# Substitutions in a minibinder against Mu-like prophage protein gp36

Target, Mu-like prophage protein gp36 from Akkermansia (possibly one domain of it): MWEPLTEDVLNQVLNAGELASVTRDRAQVQPDPIPGILAETAATIRSRIASGGRTKLQGGPDCIPGELMAEAGAIVRYRVLVRFALAMTEERVGEWKHANEVLRELSSGSYVIADDASGKTPSPHYSGRPPRWGMSRHGGVM

Starting binder: MPLSLAEALAELAERLFALIEAIDDAQYPIHIIRHYLKKNGKSEEAEEMYERLDRLKKEAQEIIRLAEEIAAENQ

All structures and substitution effects described here were predicted by computation, and none was measured.

Candidate 1. Leu9Glu + Ala71Asp changed one residue in each of the binder's two helices, neither in lasting contact with the target. The modelled interaction got weaker, so the starting design remained the parent. Neither acid found a partner, leaving the loss unexplained by contacts.

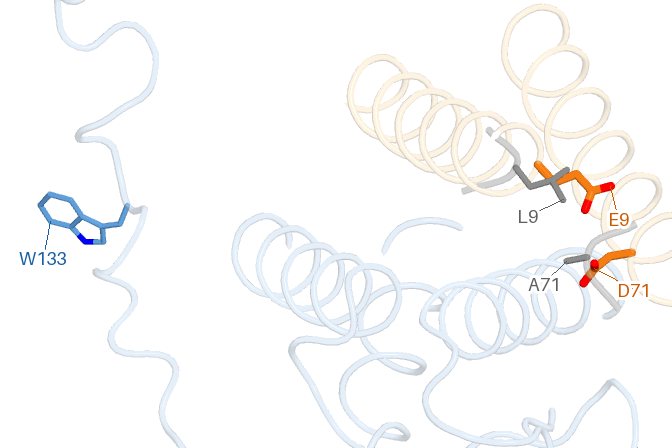
Leu9Glu + Ala71Asp with target Trp133; close-ups show old side chains in gray, new ones in orange and target residues in blue. In every panel, a dashed line is a polar contact in that particular model; the text goes by what most predictions agree on, which may be fewer bonds.

Candidate 2. Glu21Gln altered a first-helix residue that lay against target Trp96 and Asn100 and formed a salt bridge with target Arg104. This was predicted to impair binding. Glutamine kept the packing but lost the bridge, suggesting that the charge mattered.

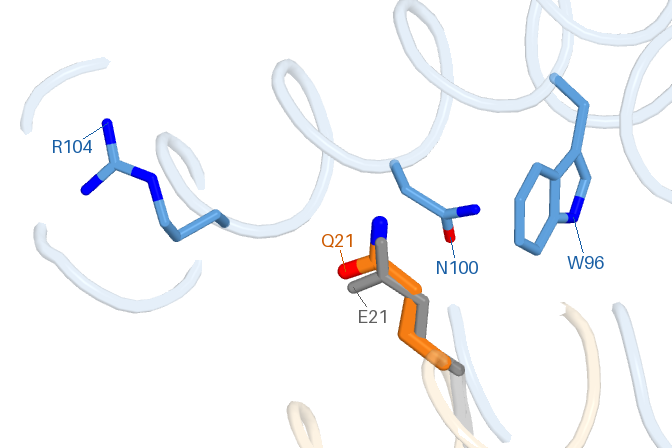
Glu21Gln with target Trp96, Asn100 and Arg104.

Candidate 3. Gln27Phe replaced a first-helix residue that only grazed target Val82. The predicted effect was strongly negative, and the binder could no longer be placed reliably. There may have been too little room for a rigid ring.

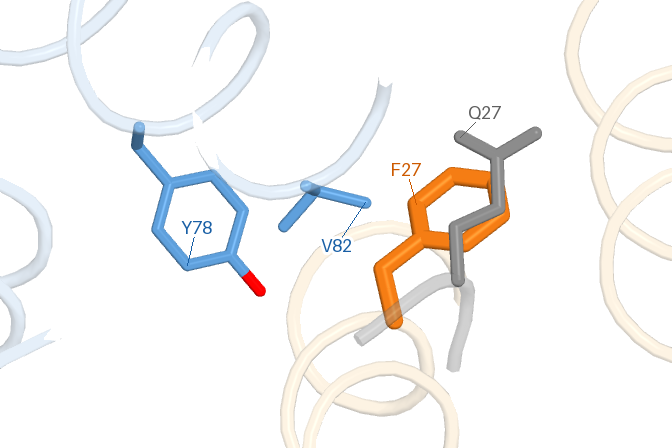
Gln27Phe with target Tyr78 and Val82.

Candidate 4. Phe17Gln removed a first-helix ring that rested on target Ser47, Arg48 and Ser51. Predicted binding was essentially unchanged, and the parent was kept. Glutamine stayed against Arg48 and hydrogen-bonded to the target's Ser47 backbone, Ser51 and Ser107. Polar bonds apparently compensated for the ring on this hydroxyl-rich surface.

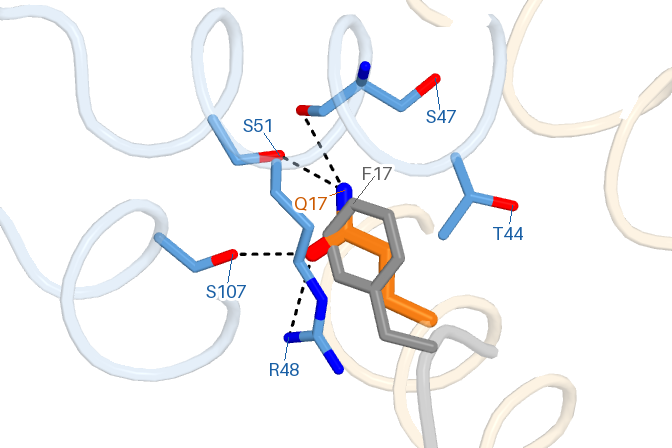
Phe17Gln with target Ser47, Arg48, Ser51 and Ser107.

Candidate 5. Tyr50Gln changed a second-helix residue that leaned on target Arg83. The result was a far poorer predicted binder, without a dependable placement. An aromatic face can support an arginine side chain, which glutamine probably did less well.

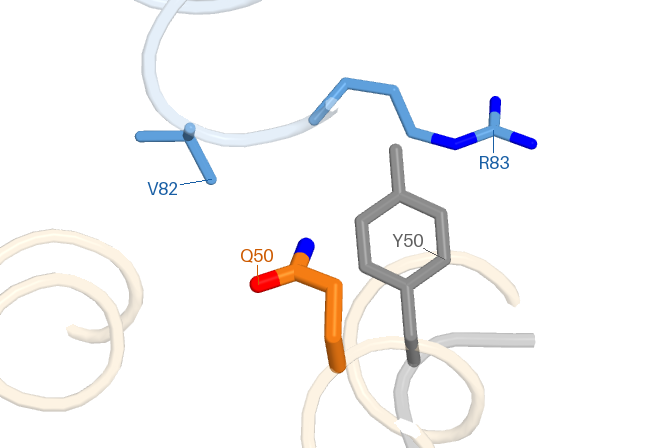
Tyr50Gln with target Val82 and Arg83.

Candidate 6. His31Tyr enlarged a first-helix residue that touched Ala85 in a target loop. The modelled interaction got stronger, and this became the parent. Tyrosine reached target Leu86 and Ala87 as well as Ala85, so broader coverage of the nonpolar loop likely helped.

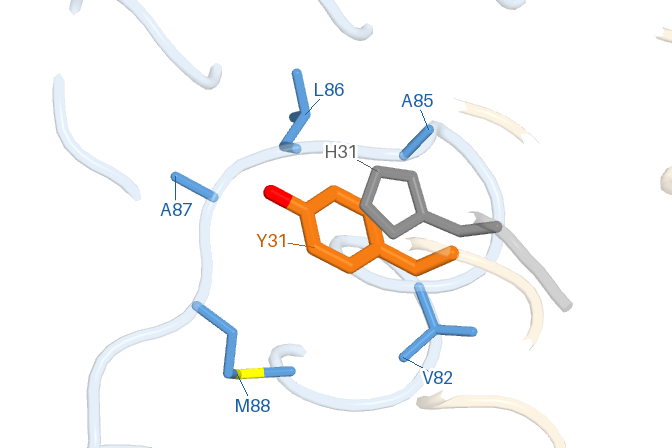
His31Tyr with target Ala85, Leu86 and Ala87.

Candidate 7. Tyr28His + Tyr31Pro replaced two first-helix rings, the first against target Val82 and Met88, the second along target Ala85 to Ala87. The pair was predicted to improve binding and was carried forward. His28 met target Tyr78 and Met88, while Pro31 sat on Val82 and Ala85. Binder Phe17 gained target Thr44, and binder Arg34 and Glu51 lost their contacts with target Arg83. Smaller residues may have let the helix settle differently, though this comparison could not apportion the credit.

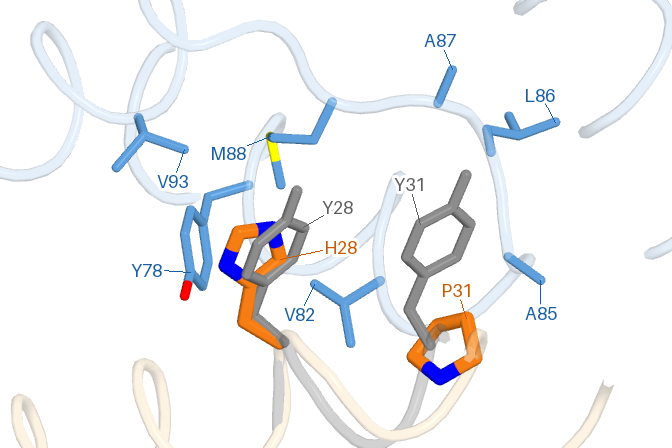
Tyr28His + Tyr31Pro with target Tyr78, Val82, Ala85 and Met88.

Candidate 8. Glu11Val + Asp25Leu removed two first-helix acids; Glu11 had no regular partner, and Asp25 adjoined target Trp96. The predicted effect was neutral, and the parent stood. Val11 stayed out of the interface and Leu25 merely brushed target Tyr78 and Trp96, so the added hydrophobic surface seemed to go largely unused.

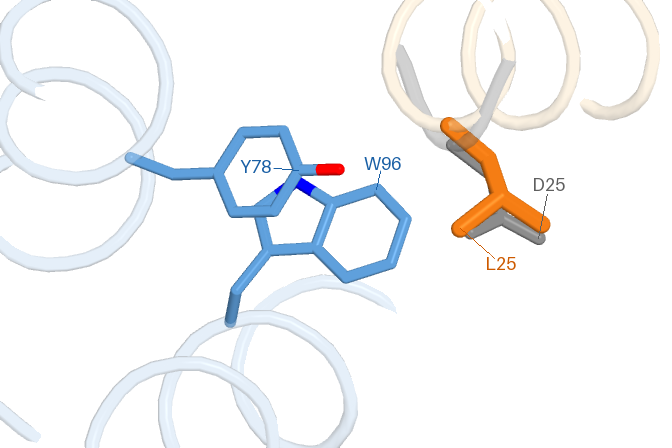
Asp25Leu with target Tyr78 and Trp96.

Candidate 9. Ala26Phe + Lys57Gln changed a noncontacting first-helix alanine and a second-helix lysine near the similarly charged target Arg79. The modelled interaction got much weaker. Phe26 made no lasting contact, Gln57 only skimmed target Glu40 and Arg79, and binder Glu14 lost its bonds to target Arg48 and Ser107. Either substitution might have shifted the binder.

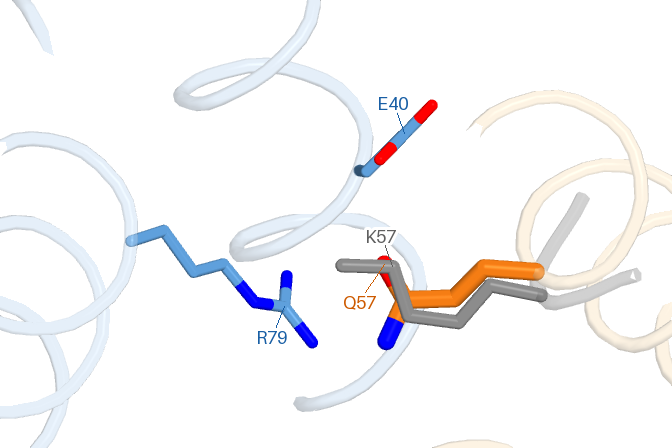
Lys57Gln with target Glu40 and Arg79.

Candidate 10. Glu14Gln + Gln61Lys altered both helices. Glu14 had a salt bridge to target Arg48 and a hydrogen bond to Ser107; Gln61 lay against target Ala43 and Thr44 and hydrogen-bonded to Thr44 and Ser47. The predicted effect was severely negative, leaving the binder's position uncertain. Disrupting either set of polar bonds could have been responsible.

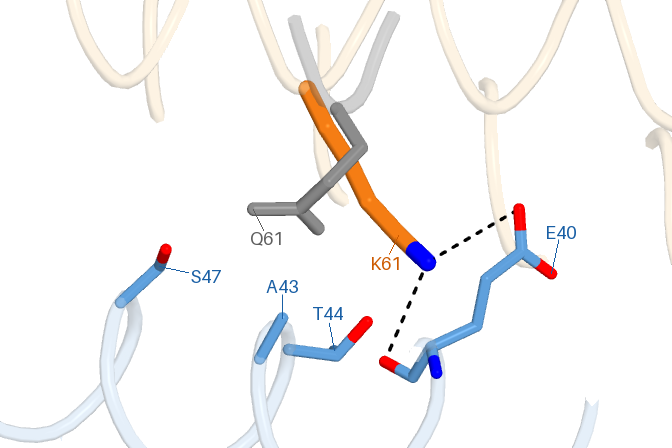
Gln61Lys with target Ala43, Thr44 and Ser47.

Candidate 11. Asp24Val + Gln61Asn shortened that glutamine and replaced a first-helix aspartate. Asp24 nestled among target Tyr78, Arg79 and Trp96, with a salt bridge to Arg79 and a backbone hydrogen bond to Tyr78. This was a much poorer predicted binder, and no trustworthy complex emerged. Valine could not pair with arginine, and asparagine may have fallen short of its partners, but the two effects were not separable.

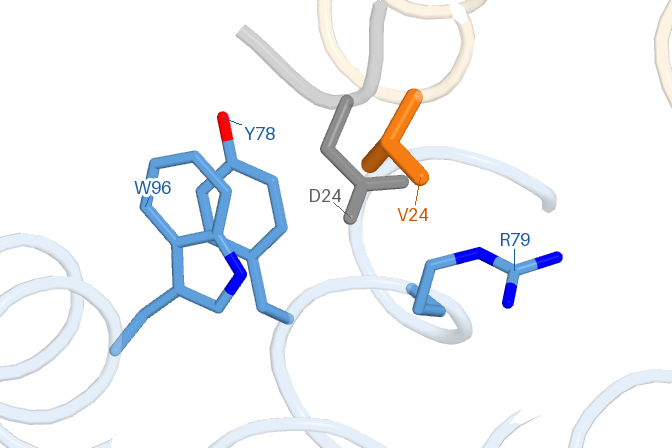
Asp24Val with target Tyr78, Arg79 and Trp96.

Candidate 12. Asp25Glu + Glu68Asp lengthened the acid beside target Trp96 and shortened a second-helix acid that touched and hydrogen-bonded to target Ser47. Together they were predicted to impair binding. Glu25 still met Trp96, whereas Asp68 moved to target Ala50 and Ser51, and binder Lys57 replaced Lys58 as the partner of target Glu40. Losing the Ser47 bond was a plausible cause.

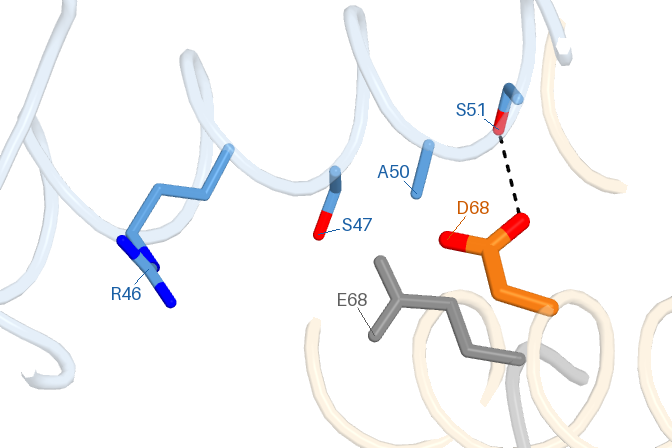
Glu68Asp with target Ser47, Ala50 and Ser51.

Candidate 13. Glu7Phe + Asp24Tyr put rings at a noncontacting first-helix position and at the acid paired with target Arg79. The modelled interaction became far weaker, with no reliable arrangement of the chains. The lost charge at position 24 was the likelier cause, although Phe7 was not tested alone.

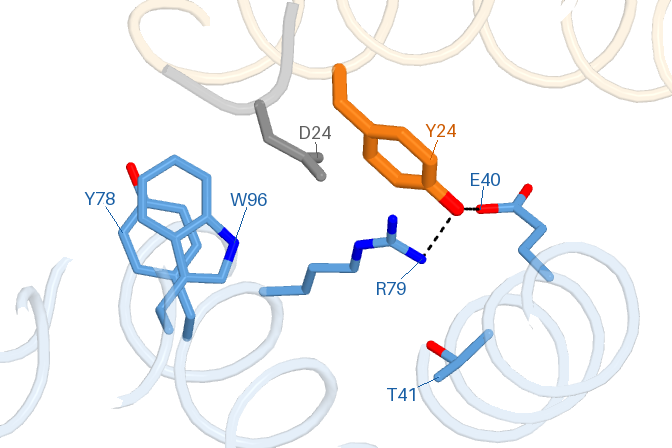
Asp24Tyr with target Tyr78, Arg79 and Trp96.

Candidate 14. Lys57Tyr, on its own, replaced the lysine near target Arg79. It was predicted to impair binding sharply. Tyrosine lay against target Glu40 and Arg79 and hydrogen-bonded to Thr44, but binder Glu14 again lost target Arg48 and Ser107, and binder Phe17 lost Thr44. As with glutamine here, removing the lysine may have repositioned the binder at the expense of distant contacts.

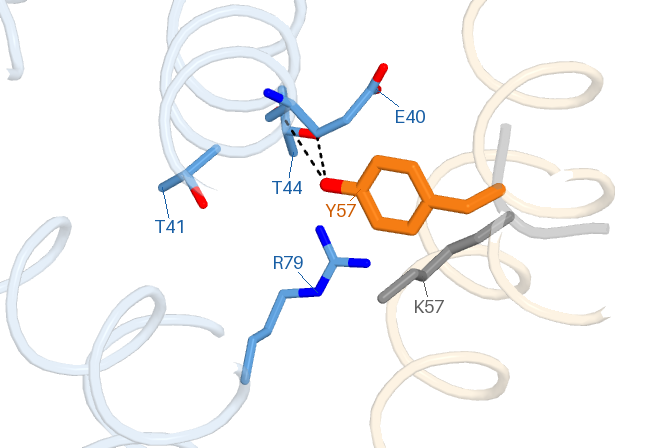
Lys57Tyr with target Glu40, Thr44 and Arg79.

Candidate 15. Glu7Asn + Glu68Thr changed the noncontacting first-helix glutamate and the one bonded to target Ser47. A far poorer predicted binder resulted. Asn7 found no partner, Thr68 scarcely reached target Ala50, and binder Lys58 no longer rested on target Glu40. Like candidate 12, this suggested that position 68 needed glutamate's reach, though both candidates carried a second substitution.

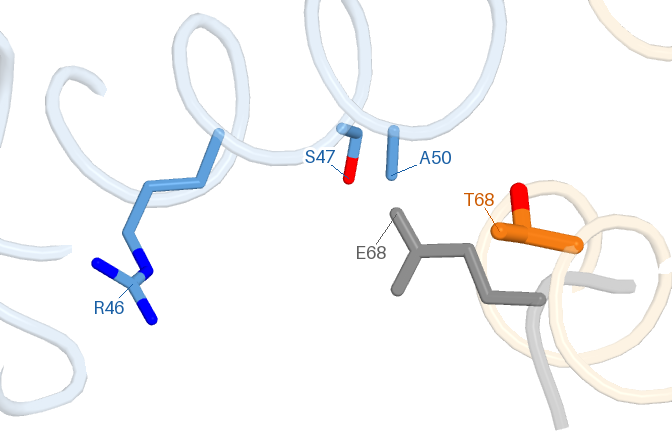
Glu68Thr with target Ser47 and Ala50.

Candidate 16. Pro31Tyr restored tyrosine where proline sat on target Val82 and Ala85. The predicted effect was negative. Tyrosine touched only Ala85, without its earlier reach along the loop, and binder His28 took up Val82. With histidine at position 28, compact proline apparently fitted better.

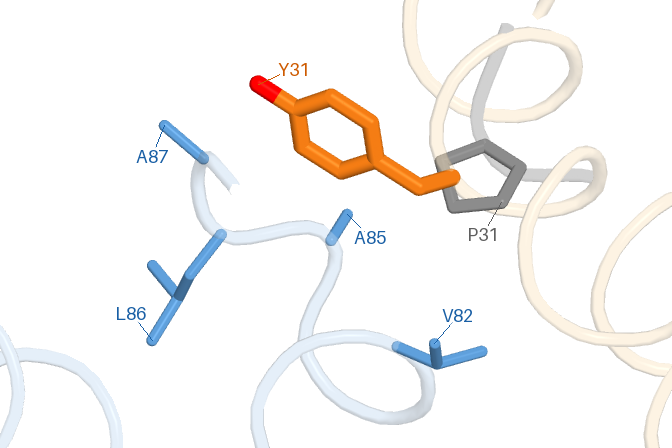
Pro31Tyr with target Val82, Ala85, Leu86 and Ala87.

Candidate 17. Asp24Ser changed only the aspartate held among target Tyr78, Arg79 and Trp96. The modelled interaction got much weaker, and the binder had no well-defined position. Small polar, branched and aromatic replacements had now all accompanied large losses, pointing to the salt bridge with Arg79 that none could form.

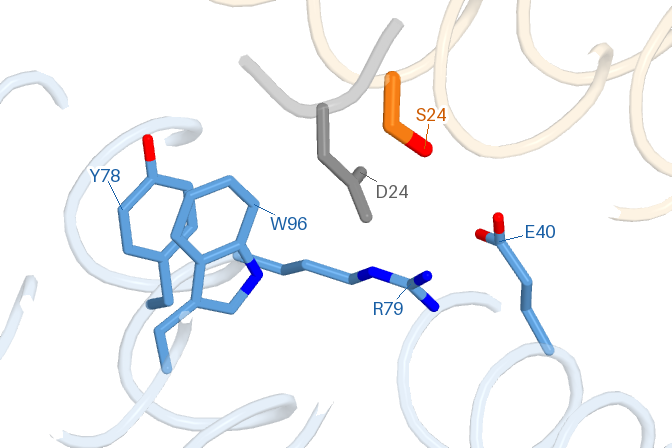
Asp24Ser with target Tyr78, Arg79 and Trp96.

Candidate 18. Ala10Lys + Gln27Ala changed two first-helix residues in marginal contact with target Trp133 and Val82, respectively. This was a better predicted binder and became the parent. Lys10 hydrogen-bonded to the backbone of target Ser51 and Ser107, while Ala27 still grazed Val82. Binder Arg34 gained target Ala85, binder Tyr50 bonded to the Val82 backbone, and binder Lys58 lost its salt bridge with target Glu40. The lysine's bonds, reduced bulk at position 27, or both may have helped.

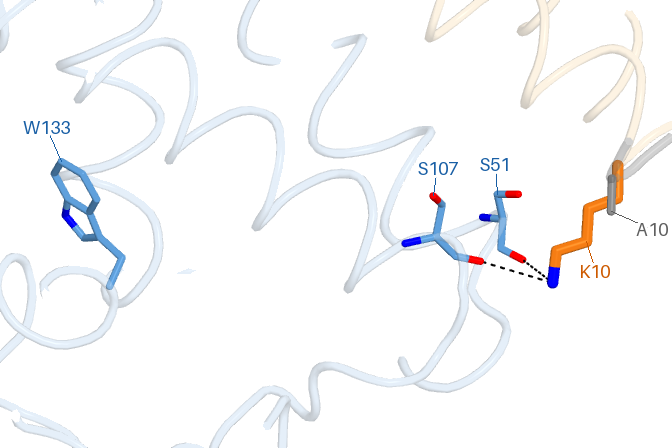
Ala10Lys with target Ser51, Ser107 and Trp133.

Candidate 19. Lys57Tyr + Gln61Thr replaced the lysine near target Arg79 and the glutamine bonded to target Thr44 and Ser47. The predicted effect was strongly negative. Tyr57 rested on Arg79, Thr61 turned to target Glu40, and binder Glu14 and Phe17 lost the same contacts as in candidate 14. Tyrosine alone had been costly in the previous parent, so threonine's share was unclear.

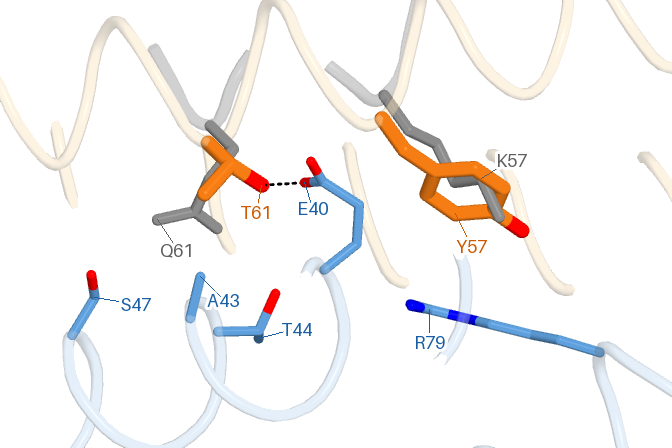
Lys57Tyr + Gln61Thr with target Glu40, Thr44, Ser47 and Arg79.

Candidate 18 was the best overall, a far better predicted binder than the start, with a confidently modelled interface. It carried Ala10Lys + Gln27Ala + Tyr28His + His31Pro.

Final binder: MPLSLAEALKELAERLFALIEAIDDAAHPIPIIRHYLKKNGKSEEAEEMYERLDRLKKEAQEIIRLAEEIAAENQ

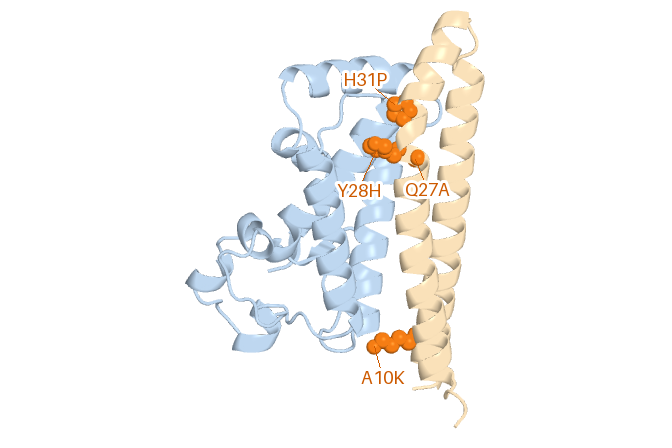
The final complex, with the target in pale blue, the binder in pale orange and side chains that differ from the start as orange spheres.

The predictions favored binder acids facing the target's arginines, above all Asp24 at Arg79, along with Glu21 at Arg104 and, less certainly, Glu14 at Arg48. Around target Val82 and Ala85 they favored compact binder residues, Pro31 and probably Ala27, while target Arg83 suited the ring of binder Tyr50. Long polar side chains seemed to serve the target's serines, threonine and exposed backbone: binder Gln61 and Glu68 at Thr44 and Ser47, and binder Lys10 at Ser51 and Ser107. The evidence for those three came only from paired substitutions. Binder position 17 accepted either phenylalanine or glutamine.

The predictions argued against neutralizing binder positions 21 or 24, adding bulk at 27, removing the ring at 50, or shortening 61 and 68. They also favored keeping binder Lys57 despite its positive neighbour, since every candidate that replaced it lost contacts elsewhere and was a much poorer predicted binder.